# Interface mutations in a nanobody designed against succinate dehydrogenase assembly factor 2

The target was mitochondrial succinate dehydrogenase assembly factor 2 from Rhabditomorpha.

Target sequence: MRFLSRECFDYPLLVCARLLYQSKKRGILENDILIGDFGDKYVNKMDRETLKAYDTLINGDIMEWDLYYYMSGKEEPPAEIANSSAFQLLKKFVDEREFAKTKNL

Starting nanobody, numbered sequentially: QVQLQESGGGLVQPGGSLRLSCAASGDVASIRDMGWYRQSPGKQRELVATIFSSGNTFHVYSVKGRFTISRENAKNAWYLQMNSLKPEDTGVYYCHAELRSGPSSWGQGTQVTVSS

All structures and outcomes described here were computed from models of the interface rather than measured.

## The CDR loops along the Q88–F99 stretch of the target

In trial 1, D33S+E98M was predicted to weaken binding greatly relative to the starting design, which served as the parent. In the parent, CDR1 residue D33 grazed target K92, and CDR3 residue E98 lay close to the like charges of target D95 and E96. Methionine might have been expected to relieve that repulsion, but the variant could not be placed reliably on the target, and the effects of the mutations could not be separated.

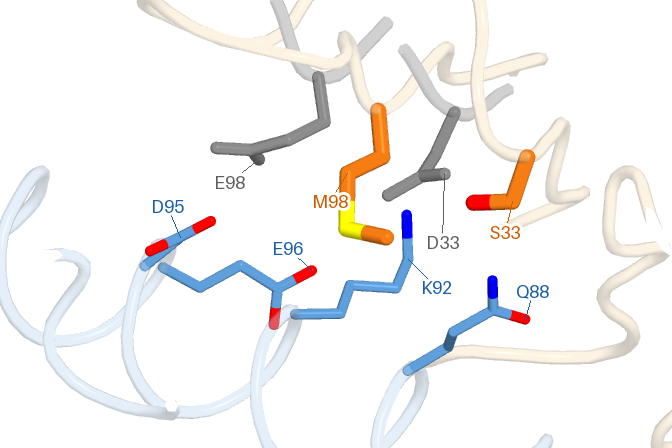
D33S+E98M near target Q88, K92, D95 and E96, with old side chains in gray, new ones in orange and target residues in blue. Each close-up shows one of several predicted models, with close polar atoms joined by dashes; a bond that most other predictions lack is treated as absent in the text.

S54A, in trial 2, underperformed the parent in silico by a wide margin. The hydroxyl of S54 in CDR2 had formed a hydrogen bond with target Q88. Alanine lacks that group, and no dependable binding mode emerged, suggesting that this polar contact helped to position the loop.

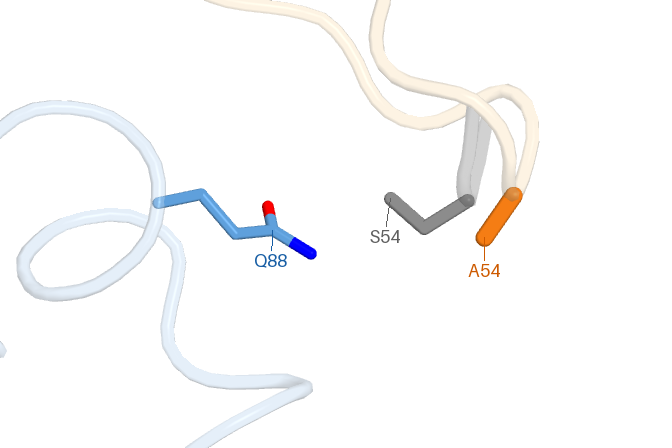
S54A beside target Q88.

Trial 3 introduced D33K+T50I, which sharply diminished predicted binding. Binder D33 and T50, the latter in CDR2, had both bordered target K92, with the threonine resting against it. A positive charge and a bulkier side chain may have repelled or crowded that lysine, although the modelled complex was too uncertain to show this.

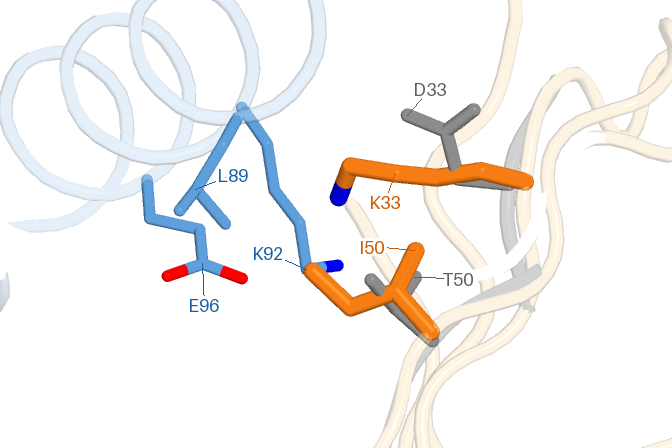
D33K+T50I superimposed on the parent's pose, with target L89, K92 and E96.

In trial 4, P103L was predicted to weaken binding. Leucine at this CDR3 position lay against target F99, as proline had. Elsewhere, binder Y61 gained contact with target D47, and binder E98 formed a salt bridge with target K92. These contacts did not explain the decline.

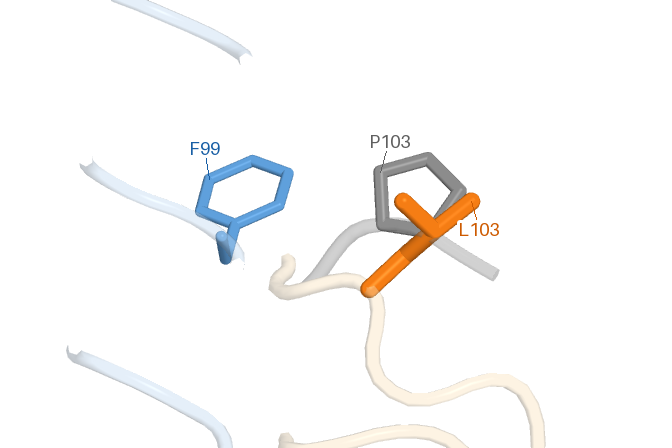
P103L beside target F99.

The F52R+F58M variant of trial 5 underperformed heavily in silico. In the parent's CDR2, F52 nestled against target Q88, L89 and K92, while F58 met target T50 and L89. The variant had no well-defined placement. Removing the aromatic cover from target L89 and bringing arginine near target K92 were both plausible causes.

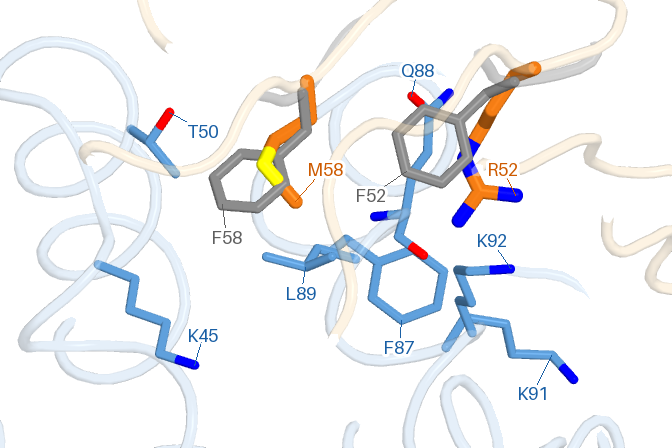
F52R+F58M overlaid on the parent's pose, with nearby target residues including T50, Q88, L89 and K92.

Trial 6 combined F52L+P103F and was predicted to diminish binding severely. It replaced the flat CDR2 ring beside target Q88, L89 and K92 with a smaller, branched side chain, and put a ring where binder P103 had touched target F99. Although both positions stayed nonpolar, no reliable complex was obtained, and either mutation could have been responsible.

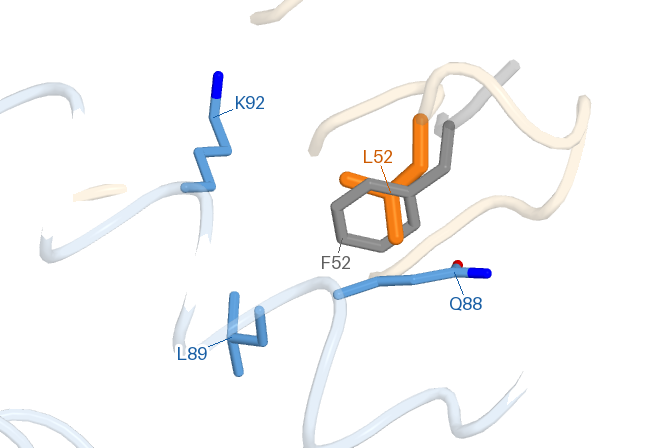
F52L among target Q88, L89 and K92.

In trial 7, E98L+P103L was predicted to strengthen binding greatly, and the variant became the parent. Whereas binder E98 had faced the acidic target residues D95 and E96, L98 packed against target K92 and D95. Binder L103 maintained the contact with target F99. Because P103L alone had underperformed, the gain pointed to E98L, at least in this pairing. Leucine probably removed charge repulsion while offering a nonpolar surface to the methylene groups of the target's charged side chains. Methionine should also have removed the repulsion in trial 1, so the different result there may have reflected side-chain shape or the differing partner mutation.

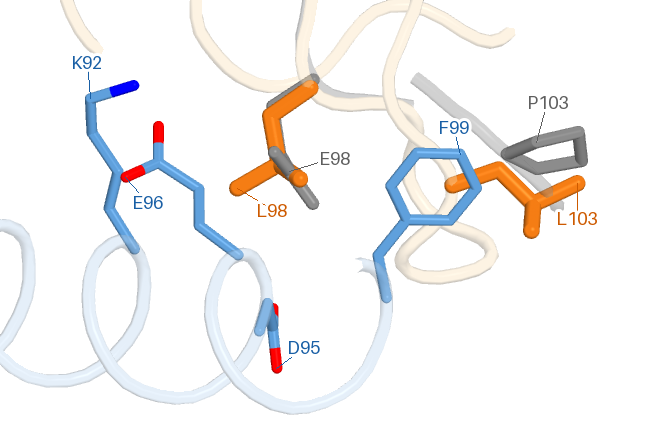
E98L+P103L with target K92, D95, E96 and F99.

## The surface around target Q88, L89 and K92

With F52Y+S54G, trial 8 fell far short of the new parent in silico. Binder Y52 still lay against target Q88 and formed a hydrogen bond to the backbone of L89, but it lacked the packing that phenylalanine had made with L89 and K92. Binder G54 had no persistent contact to replace the serine's bond with target Q88, and binder H96 lost contact with target E96. The new hydrogen bond apparently did not offset these losses.

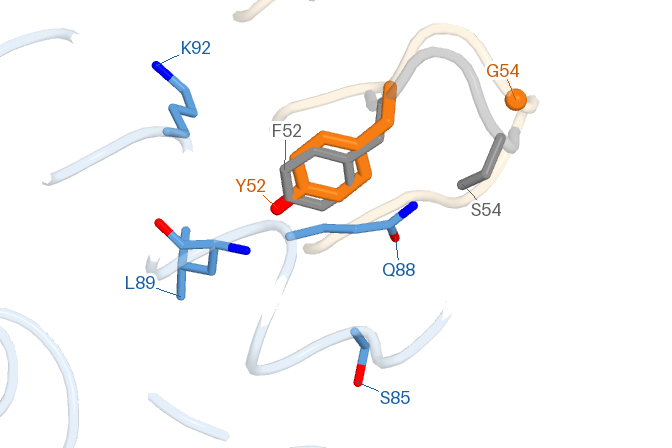
F52Y+S54G with target S85, Q88, L89 and K92.

Predicted binding was much weaker for F52Q+L103V in trial 9. Glutamine put a flexible, polar side chain where binder F52 had covered target L89 and its neighbours, while valine shortened the CDR3 side chain that reached target F99. Both mutations could have reduced nonpolar contact, but the variant's orientation remained unresolved.

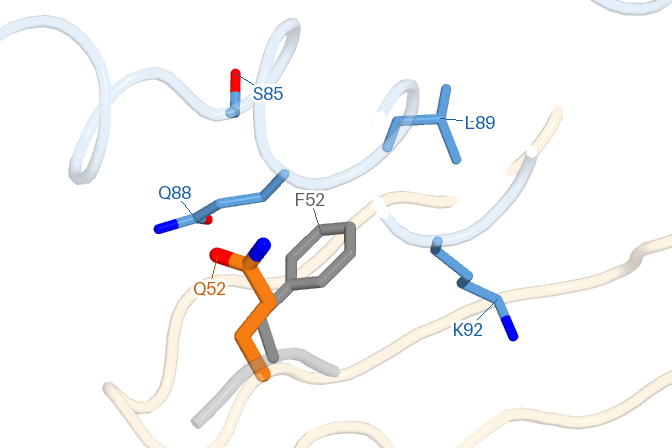
F52Q superimposed on the parent's pose, with target S85, Q88, L89 and K92.

Trial 10, F52L+G102Y, was predicted to weaken binding substantially. In the parent, G102 in CDR3 only brushed target D95 and F99. Tyrosine added considerable bulk there, while leucine again removed the ring facing target Q88, L89 and K92. The complex could not be modelled with confidence. The recurrence of this result with F52L cast suspicion on that mutation, although it was never tested alone.

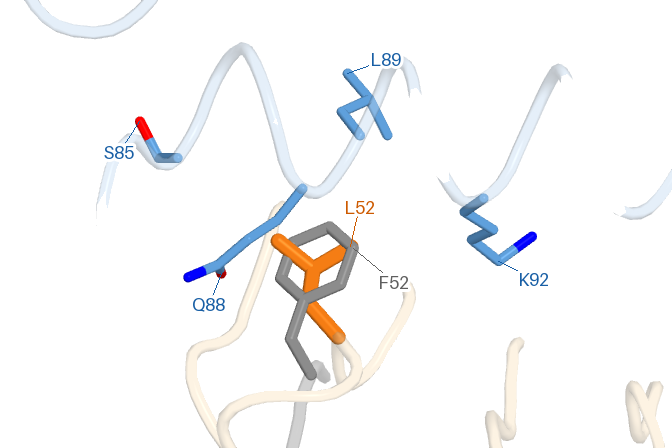
F52L with target S85, Q88, L89 and K92.

In trial 11, R32K+D33S markedly underperformed the parent in silico. In CDR1, K32 reproduced the arginine's salt bridge with target D95 and its proximity to the like charge of target K91. Binder S33 made only glancing contact with target K92, as aspartate had. The essentially unchanged contacts left the large decline unexplained.

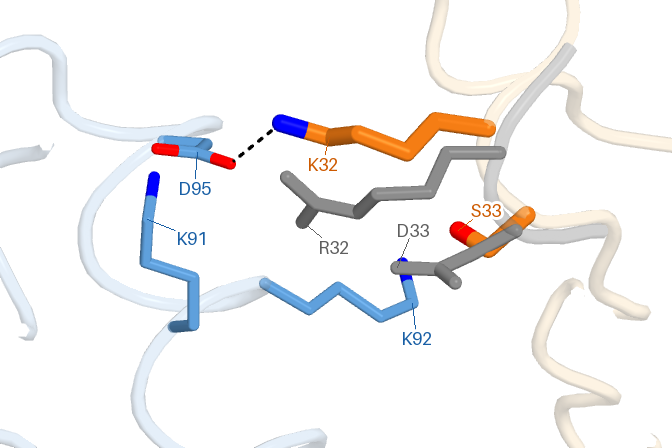
R32K+D33S near target K91, K92 and D95.

F52S alone, in trial 12, was predicted to diminish binding drastically. The small, polar serine was unlikely to span target Q88, L89 and K92 as phenylalanine had, and the nanobody found no convincing position on the target. This trial isolated binder position 52 and supported the inference that its ring anchored CDR2.

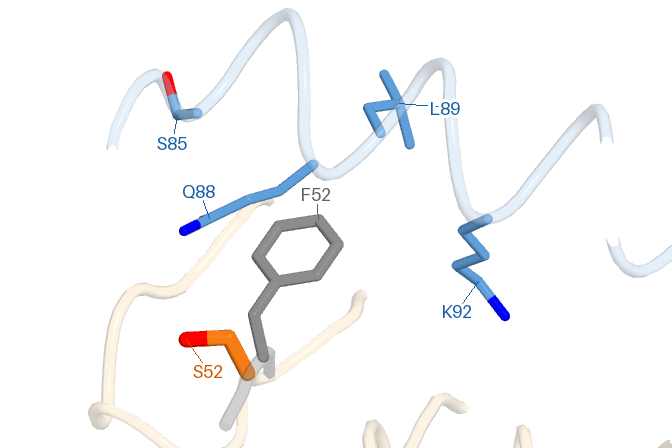
F52S overlaid on the parent's pose, with target S85, Q88, L89 and K92.

Trial 13 tested F52D+L103I, which also underperformed greatly in silico. Aspartate could in principle have paired with target K92, but it removed the ring and brought a charge next to the hydrophobic target L89. Isoleucine altered the branching of the side chain facing target F99. No trustworthy arrangement was predicted, consistent with the other variants lacking a ring at binder position 52.

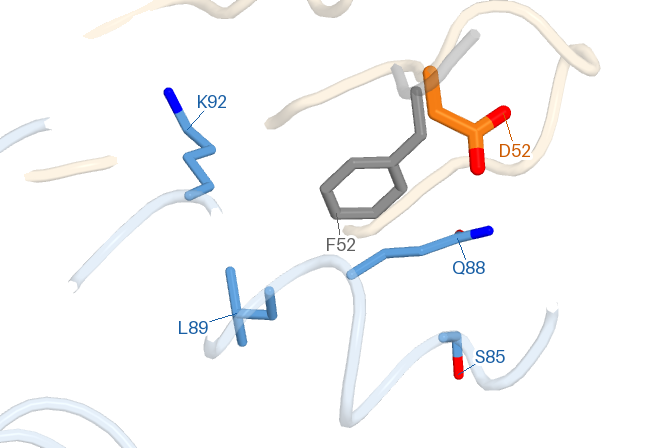
F52D placed on the parent's pose, with target S85, Q88, L89 and K92.

## CDR2 and CDR3 contacts from target N83 to F99

In trial 14, S54N was predicted to boost binding and was carried forward alongside E98L+P103L. Binder N54 preserved the hydrogen bond with target Q88 and also bonded to target N83. Its amide reaches farther than a serine hydroxyl and has separate donor and acceptor groups, which probably allowed it to bridge these polar residues.

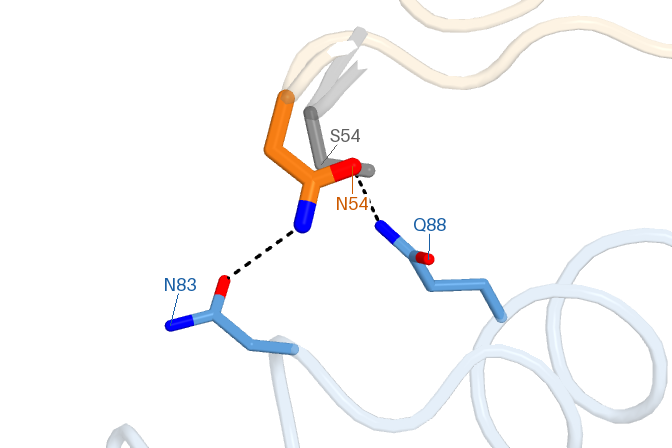
S54N with target N83 and Q88.

The G102A+S104I variant of trial 15 outperformed the parent in silico and replaced it. In CDR3, A102 settled against target D95, which glycine had only skimmed. Binder I104 retained the serine's contact with target F99 and extended to target E96, although binder H96 no longer packed there. Broader nonpolar contact along the target helix was a likely explanation, but neither mutation could be credited individually.

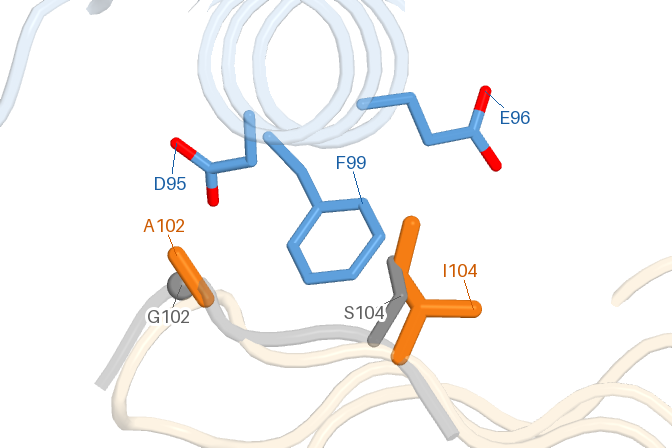
G102A+S104I with target D95, E96 and F99.

T50A, in trial 16, was predicted to weaken binding severely. Binder T50 had rested against target K92, and trimming it to alanine left the nanobody without a reliable placement. Together with trial 3, where isoleucine had accompanied D33K, this suggested that the size or polarity of threonine suited the site.

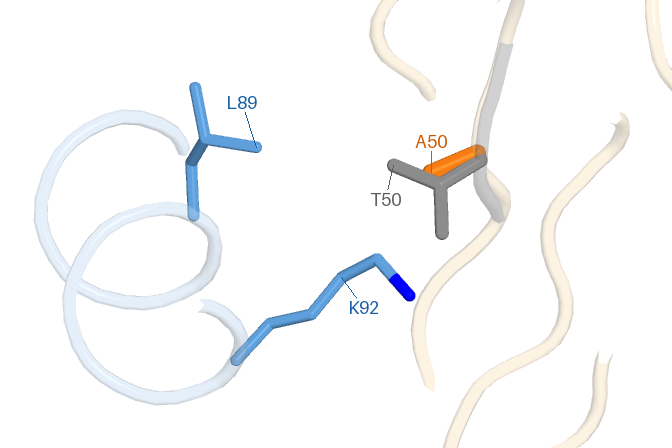
Binder T50A superimposed on the parent's pose, with target L89 and K92.

In trial 17, N54F underperformed the parent considerably in silico. The binder's new phenylalanine lay against target A82, but the hydrogen bonds to target N83 and Q88 were gone. As with alanine in trial 2, a nonpolar side chain appeared poorly matched to these amide partners, even when it found another surface to touch.

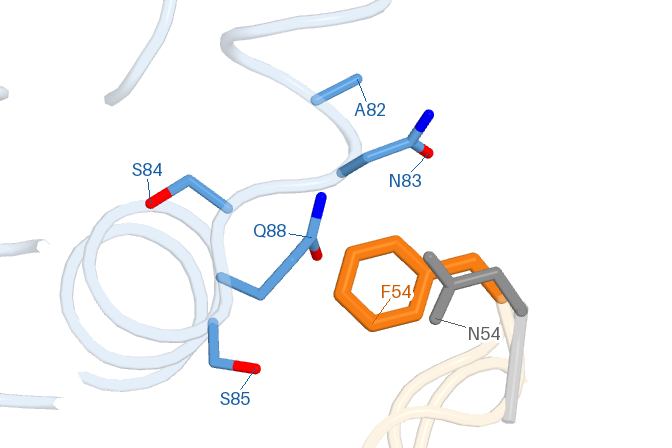
N54F with target A82, N83, S84, S85 and Q88.

Trial 18 introduced N54D+L98S and greatly diminished predicted binding. Binder D54 kept the hydrogen bond with target Q88 but not with N83, and binder S98 exchanged the leucine's packing against target K92 and D95 for a hydrogen bond to K92. Binder D33 gained a salt bridge with that lysine, while framework Y37 lost its hydrogen bond to it. Binder F52 and F58 also lost contact with target L89 and M46, respectively. The new polar contacts seemed insufficient to repay these losses, though the share due to each mutation was unknown.

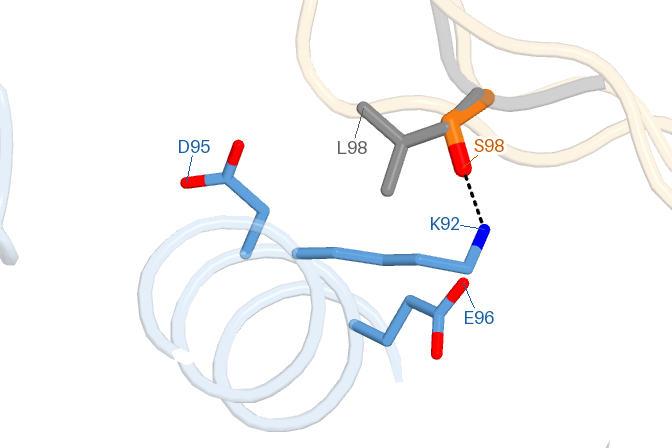
L98S with target K92, D95 and E96.

## The interface as a whole

The best design was that of trial 15, which carried S54N+E98L+G102A+P103L+S104I. It far outperformed the starting nanobody in silico, and its interface was predicted with confidence.

Final sequence: QVQLQESGGGLVQPGGSLRLSCAASGDVASIRDMGWYRQSPGKQRELVATIFSNGNTFHVYSVKGRFTISRENAKNAWYLQMNSLKPEDTGVYYCHALLRSALISWGQGTQVTVSS

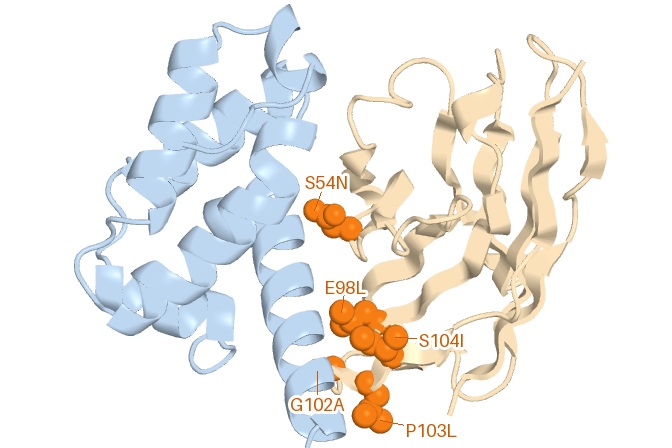
The whole final complex, with the target in pale blue, the binder in pale orange and the side chains that differ from the start as orange spheres.

In CDR2, the predictions favored phenylalanine at position 52 against target Q88, L89 and K92, threonine at 50 beside target K92, and a neutral hydrogen-bonding residue at 54, preferably asparagine, to engage target N83 and Q88. In CDR3, they favored aliphatic side chains along target K92, D95, E96 and F99: leucine at 98, and A102 together with I104. Binder L103 was retained but showed no benefit alone.

Other modelled contacts supported this arrangement, though none was tested in isolation. Binder R32 formed a salt bridge with target D95, N56 bonded to target N83 and Q88, and F58 covered target M46, T50 and L89. From the framework, Y37 bonded to target K92 and E96, L47 met target Y42, V60 and Y61 engaged target K45, and K64 paired with target D47. Binder Y61 also reached target E7, D10 and D47.

The predictions argued against replacing binder F52, shrinking binder T50 or making position 54 nonpolar. Variants that altered binder D33, or placed tyrosine at 102 or serine at 98, were also disfavored, although each carried another mutation. Overall, the models favored close nonpolar packing even against this target's charged side chains, and disfavored variants that gained hydrogen bonds at the expense of that packing.